Nanobody variants against RuvA

The surface of RuvA that this nanobody covers is built mostly from helices and their neighboring loops, with exposed hydrophobic side chains set among polar groups and lysines. RuvA, here from Legionellales, is a subunit of the Holliday junction branch migration complex.

Target sequence: MIGWLHGQIIDKHQPGKLVLDVNGVGYDVETSLNTFFQIENGNQPVGLHIHTIVREDALLLYGFLDKEERSLFRSLIKVNGVGPKLAMTVLSSISPKEFIQCIHQENAALLTKLPGIGKKTAERLVVEMRDSIKQFDGSVSDTFQKQAGSTHSQQEAISALEALGYKPQEAWKVMNKIDNGNKSCEQLIREALQILSSR

Starting nanobody: QLQLVESGGGLVQAGGSLRLSCTASGSDFFMGWFRQGPGKEREFVASILVFSGRTYYADSVKGRFTISRDNAKNTLYLQMNSLKSEDTAVYYCAAYPPASFVGSGLHWGKGTRVTVSS

Computed backbone of the complex, before any changes:
Amino acid sequence: MIGWLHGQIIDKHQPGKLVLDVNGVGYDVETSLNTFFQIENGNQPVGLHIHTIVREDALLLYGFLDKEERSLFRSLIKVNGVGPKLAMTVLSSISPKEFIQCIHQENAALLTKLPGIGKKTAERLVVEMRDSIKQFDGSVSDTFQKQAGSTHSQQEAISALEALGYKPQEAWKVMNKIDNGNKSCEQLIREALQILSSR
Amino acid sequence: QLQLVESGGGLVQAGGSLRLSCTASGSDFFMGWFRQGPGKEREFVASILVFSGRTYYADSVKGRFTISRDNAKNTLYLQMNSLKSEDTAVYYCAAYPPASFVGSGLHWGKGTRVTVSS
């Protein structure tokens, strides 16, 4: 089983599909659109965490920028009616953090807005993934359960930090330390950047 | 059925601005702008993930172009500022249709022509 690839991108012409050259071997790797567009065009190598699916006539490689996204993918494909393609569509439609929020809030209605997810599948996701999402960074899960969801300002600030290239877990940890419920999105971003940029 | 209708193309002088629009029905998770210059392959310009609002840009347009979406009107916009002659192309709106998955083909509009004169 292939768990990691590190190499040069030699083909990136179709959204969600890469060819990664690893020491003269080109691997076909499928990614989410989030991952695909985050990978910079350039001459620097890329490292991807891999989930391998072996079939009689195929070796399918799914690539992720971090282990948490791969673990979420692995949990998604265990749900009846959710295969690798639907799981990648979910990860292409929302961030892992936003998906985990939907499960915590039991927001099946919001999940039905995702392409390929109807009411039955959304309800199954909420029920079947409730326990498995606890393995994804306790600070994110515990914080949402205690607050019954994050504030609008906090959600906007976290999205802005992700857009600047910070990892979701770091953004959430910092927000939990600085957000007292009375700060604007702009104030939250400013304070968070002071902490994150000084590390 | 997903239908994509682009508008807002035209002739503009270098350094000028244009705003492209794309009206879409039924697009649910990915929308983007692509362009094809004379004798060139179609290339990525900008995209937005509909659910989260996250945006991505090609390096050649960062700081000059802004993608946005009006969710109430199901309309995708591309604000193009500081236009250069290299931006001359047919601009296409693209989206994944509602039942599509990553790895299936994008659905494309017919395109709108942008010509930047020096």

All structures were computed, and each gain or loss in binding is a model's judgment of the interface, not a measurement. Residues are numbered sequentially along each chain, not by an antibody scheme. Each design made one change to the reference, meaning the best nanobody so far.

The first design changed F to W at position 101, where the phenylalanine lay against the target's K85 and L86. This was predicted to be neutral and was not kept. The larger ring traded L86 for the target's T89, while the binder's V102 lost its backbone hydrogen bond to T89, so gains and losses may have canceled.

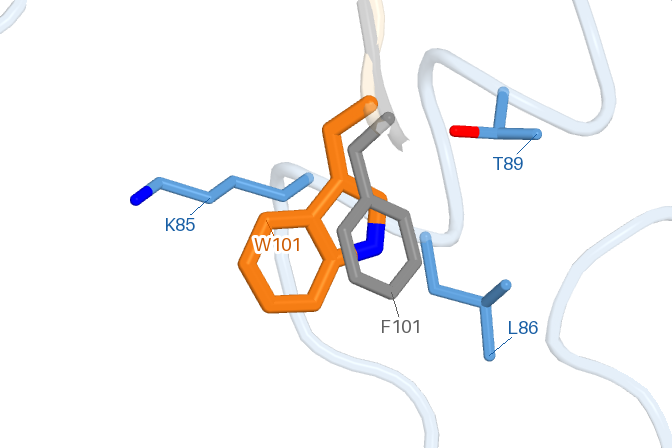
F to W at position 101, with the old side chain in gray, the new in orange, and target K85, L86 and T89 in blue. Dashes in these pictures mark polar contacts in a single prediction; a bond that most other predictions lack is treated as absent in the text.

Next came S to T at position 52, a serine that only grazed the target's S93 and E98. Predicted binding stayed about the same, and the reference was retained. Threonine also brushed the target's I94, but its extra methyl group probably buried too little surface to matter.

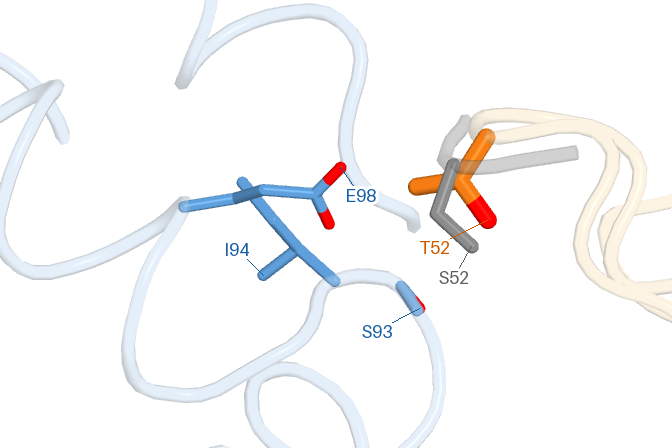
S to T at position 52, with target S93, I94 and E98.

The change of L to N at position 49 replaced a leucine in faint contact with the target's N34, S92 and S93. The design was predicted to bind about as tightly as the reference and was set aside. Asparagine hydrogen bonded to the backbone of S92 and S93, and the pose shifted, with contacts both made and broken elsewhere. A polar group must shed water to form such bonds, which may have offset their value.

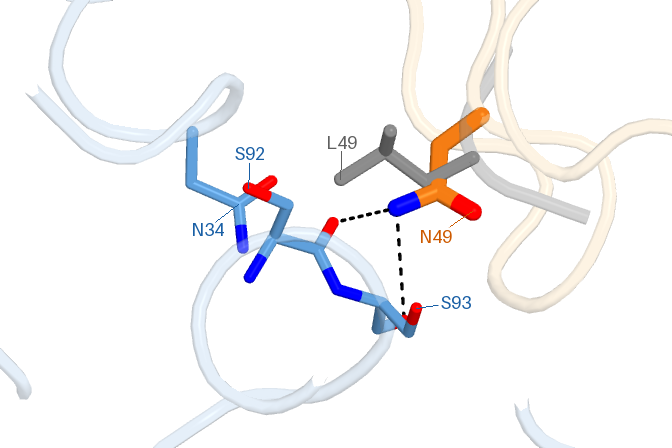
L to N at position 49, with target N34, S92 and S93.

Changing D to L at position 28 removed an aspartate that had no lasting contact with the target. This design was predicted to bind more tightly and became the reference. Leucine found no regular partner either, but the nanobody settled differently: its F30 and F34 reached the target's P15, and its F51 met the target's S93. The binder's F101 left the target's L86, and its V102 lost the hydrogen bond to the target's T89. The benefit was presumably indirect, perhaps through the shape of the loop.

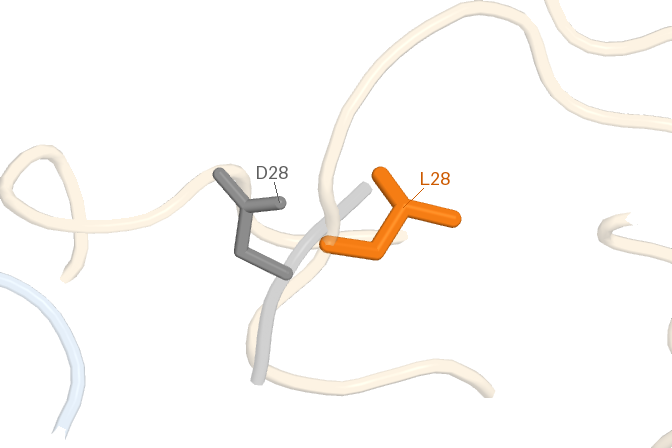
D to L at position 28, with the old binder laid onto the new pose.

With L28 in place, the next change was Y to G at position 96. The tyrosine rested on the target's P15 and hydrogen bonded to its backbone. The change was predicted to be deleterious and was dropped. Glycine held no contact, and the shifted pose brought the binder's F34 onto the target's F37 but loosened contacts with target P15, L33 and S93. The tyrosine seemed to anchor this part of the site.

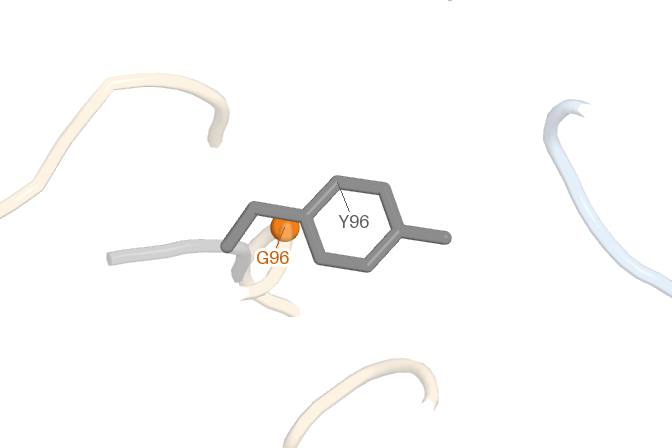
Y to G at position 96, with the old binder laid onto the new pose.

Another design changed F to Y at position 101, whose ring now touched the target's G16, L33 and M88. The prediction was neutral, and phenylalanine stayed. Tyrosine lay against the target's K85 instead, apparently an equally useful placement.

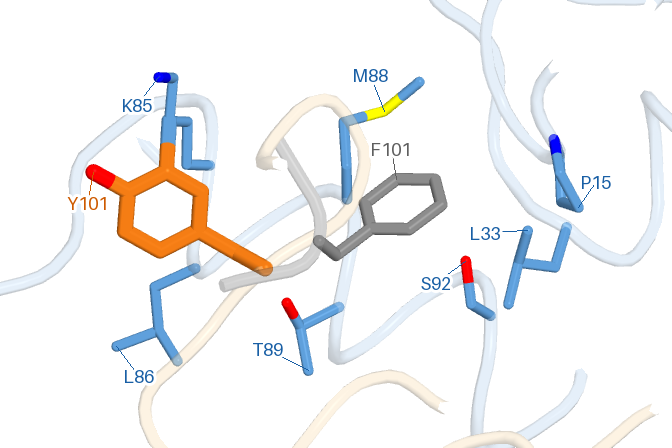
F to Y at position 101, with target residues including L33, K85 and M88.

The same phenylalanine, with the same partners, was then replaced in a change of F to L at position 101. Predicted binding was essentially unchanged, and the reference stood. Leucine met the target's K85 and T89. With tryptophan, tyrosine and leucine all tolerated, the position appeared to accept varied hydrophobic bulk without needing a ring.

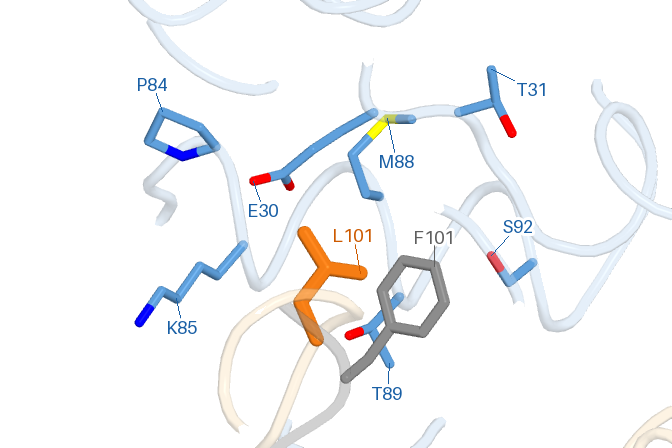
F to L at position 101, with target residues including K85, M88 and T89.

The change of S to I at position 47 altered a serine that sat against the target's F37. The design was predicted to bind far more weakly and was discarded. It could not be placed reliably on the target, so its contacts are unknown. Plausibly, the branched isoleucine was too large for the space beside F37.

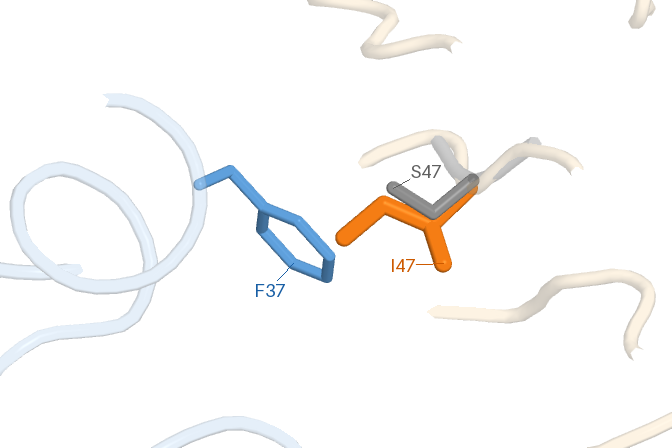
S to I at position 47, with the variant laid onto the earlier pose beside target F37.

The following design changed Y to S at position 96, again replacing the tyrosine that touched and hydrogen bonded to the target's P15. It was predicted to bind more weakly, so tyrosine remained. Serine made no persistent contact, and the binder's F101 came away from the target's L33. Like glycine, serine was probably too short to reach P15, despite its hydroxyl.

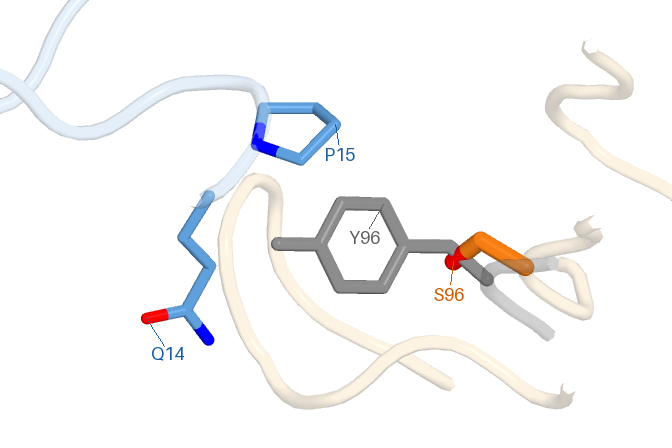
Y to S at position 96, with target Q14 and P15.

Then came L to I at position 49, where the leucine now leaned on the target's L33. This was predicted to be beneficial, and I49 joined L28 in the reference. Isoleucine kept the L33 contact, and elsewhere the binder's S104 gained a backbone hydrogen bond to the target's Q14. The two side chains are equal in size, so branching nearer the backbone may have seated the nanobody better.

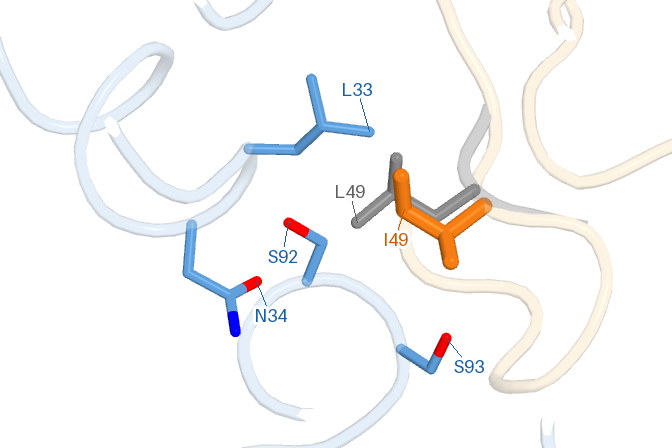
L to I at position 49, with target L33, N34, S92 and S93.

Changing V to A at position 102 shortened a side chain that touched the target's E30 and M88. The change was predicted to be neutral and was not carried forward. Alanine merely skimmed the target's K85, suggesting that the valine's side-chain contacts had contributed little.

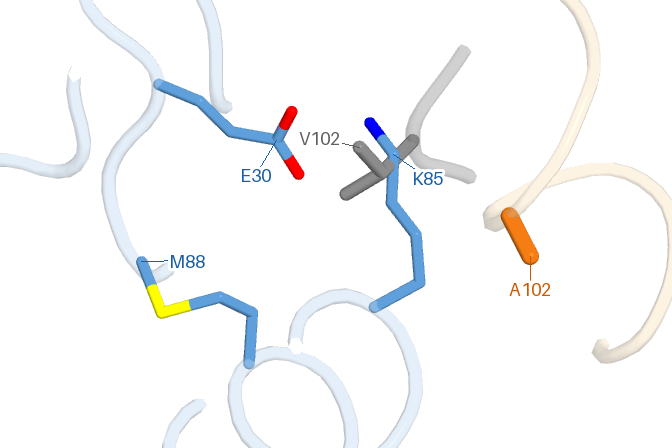
V to A at position 102, with target E30, K85 and M88.

Next was Y to L at position 56, where the tyrosine hydrogen bonded to the target's N34 and lay against its F37. The design was predicted to bind much more weakly and was dropped. Leucine still touched F37 but could not form the hydrogen bond. Elsewhere, the binder's F34 reached F37, while contacts with target P15, L33 and S93 disappeared. Hydrophobic bulk alone seemed insufficient on this helix, where a polar side chain neighbors an aromatic one.

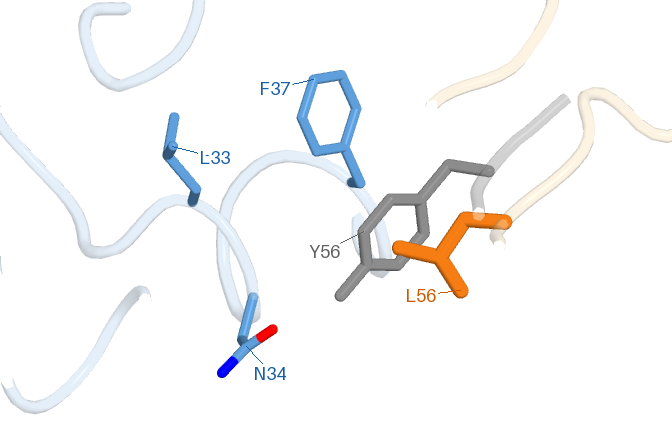
Y to L at position 56, with target L33, N34 and F37.

The change of S to A at position 52 took the hydroxyl from a serine lightly touching the target's S93. This was predicted to be deleterious, and serine stayed. Alanine touched S93 just as lightly, so the contacts did not explain the result. Since threonine had been tolerated, a hydroxyl here may help support the binder's own loop.

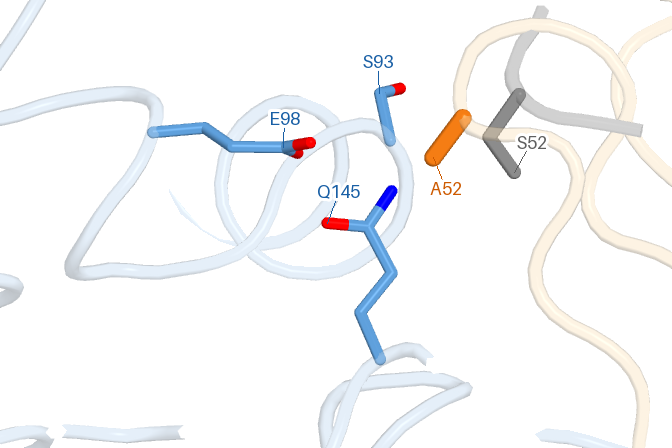
S to A at position 52, with target S93, E98 and Q145.

Another design changed F to Y at position 29, a ring lying among the target's L33, T89, S92 and P115. Predicted binding hardly moved, and the reference was kept. Tyrosine retained all those partners except S92, while the binder's S104 lost its bond to the target's Q14. The shared ring probably did most of the work.

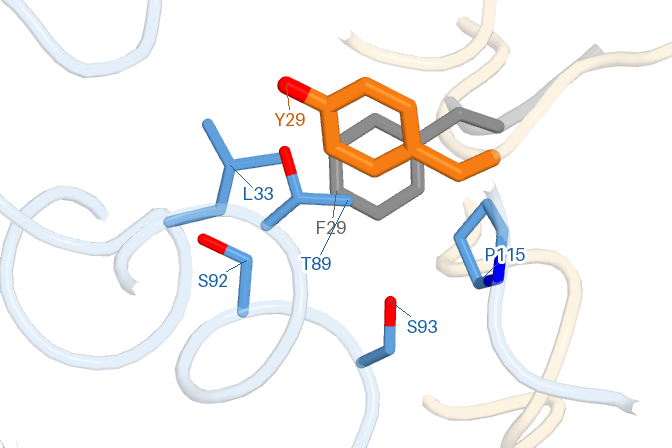
F to Y at position 29, with target L33, T89, S92, S93 and P115.

Changing F to I at position 30 replaced a ring that spanned the target's P15, L33 and F37. The change was predicted to be strongly deleterious and was rejected. No dependable arrangement of the complex emerged. The shorter, branched side chain may have been unable to cover this broad hydrophobic patch.

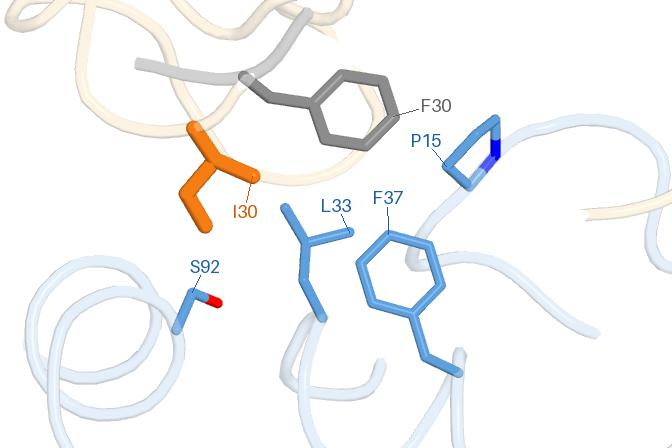
F to I at position 30, with target P15, L33, F37 and S92.

Then came A to K at position 99, an alanine in glancing contact with the target's K85. This design was predicted to bind more tightly and became the reference. Lysine had no consistent partner on the target, and as the pose shifted, the binder's F29 left target L33 and its F30 left target P15. These contacts did not account for the gain.

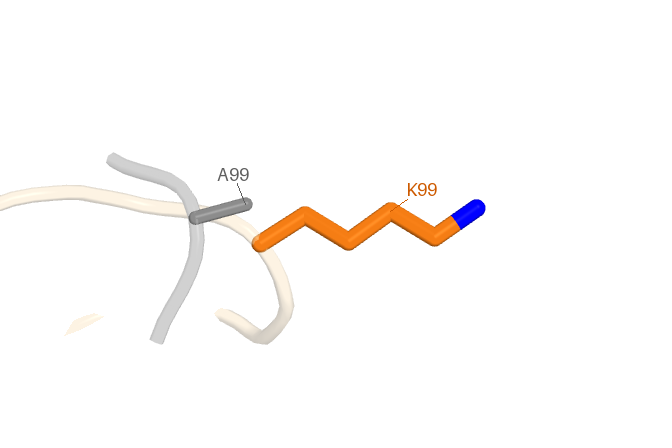
A to K at position 99, with no target residue close enough to be drawn.

The change of Y to T at position 56 replaced the tyrosine that hydrogen bonded to the target's N34 and now rested on both N34 and F37. The design was predicted to bind far more weakly and was set aside. Threonine kept only F37. The binder's D59 no longer lay near the target's like-charged E40, but any relief was apparently outweighed. As with leucine, both ring and hydrogen bond were lost, so their contributions could not be separated.

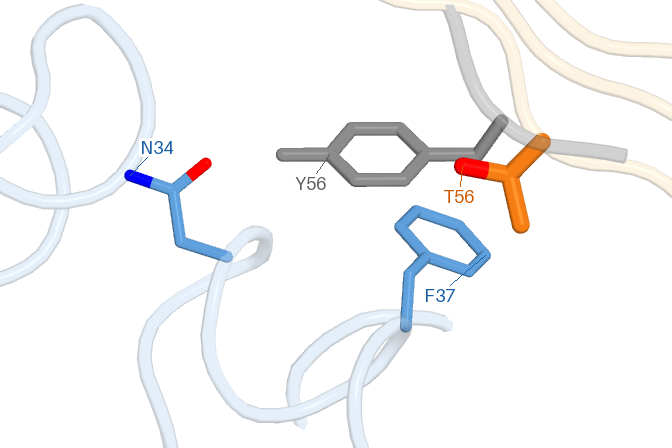
Y to T at position 56, with target N34 and F37.

The best design carried D to L at position 28, L to I at position 49 and A to K at position 99. It was predicted to bind far more tightly than the start, with a confidently modeled interface.

Final nanobody: QLQLVESGGGLVQAGGSLRLSCTASGSLFFMGWFRQGPGKEREFVASIIVFSGRTYYADSVKGRFTISRDNAKNTLYLQMNSLKSEDTAVYYCAAYPPKSFVGSGLHWGKGTRVTVSS

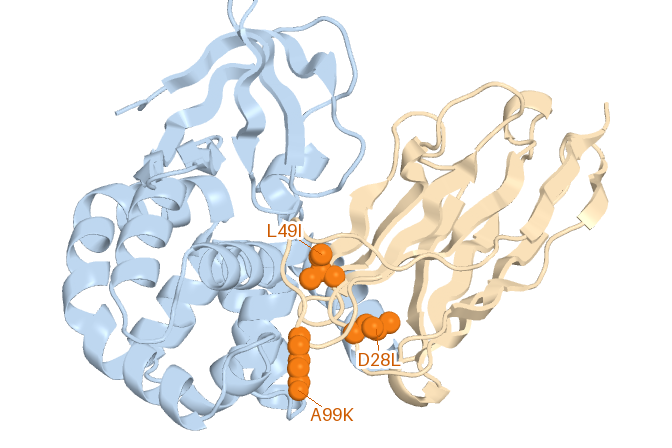
The final complex, with the target in pale blue, the binder in pale orange and the changed side chains as orange spheres.

Overall, the predictions favored a binder that surrounded the target's L33, N34 and F37 with an aromatic ring at position 30, a hydrogen-bonding tyrosine at 56 and a small side chain at 47. They also favored tyrosine at 96 to reach the target's P15, isoleucine at 49 and a hydroxyl at 52. Leucine at 28 and lysine at 99 helped, apparently indirectly. The binder's F51 covered target I94, L110 and L114, and its F44 met target F37, but neither was varied. Binder positions 29, 101 and 102 tolerated the substitutions tried. The changes to avoid, by these predictions, were adding bulk at 47, removing the hydroxyl at 52, and replacing the rings at 30, 56 or 96 with smaller side chains.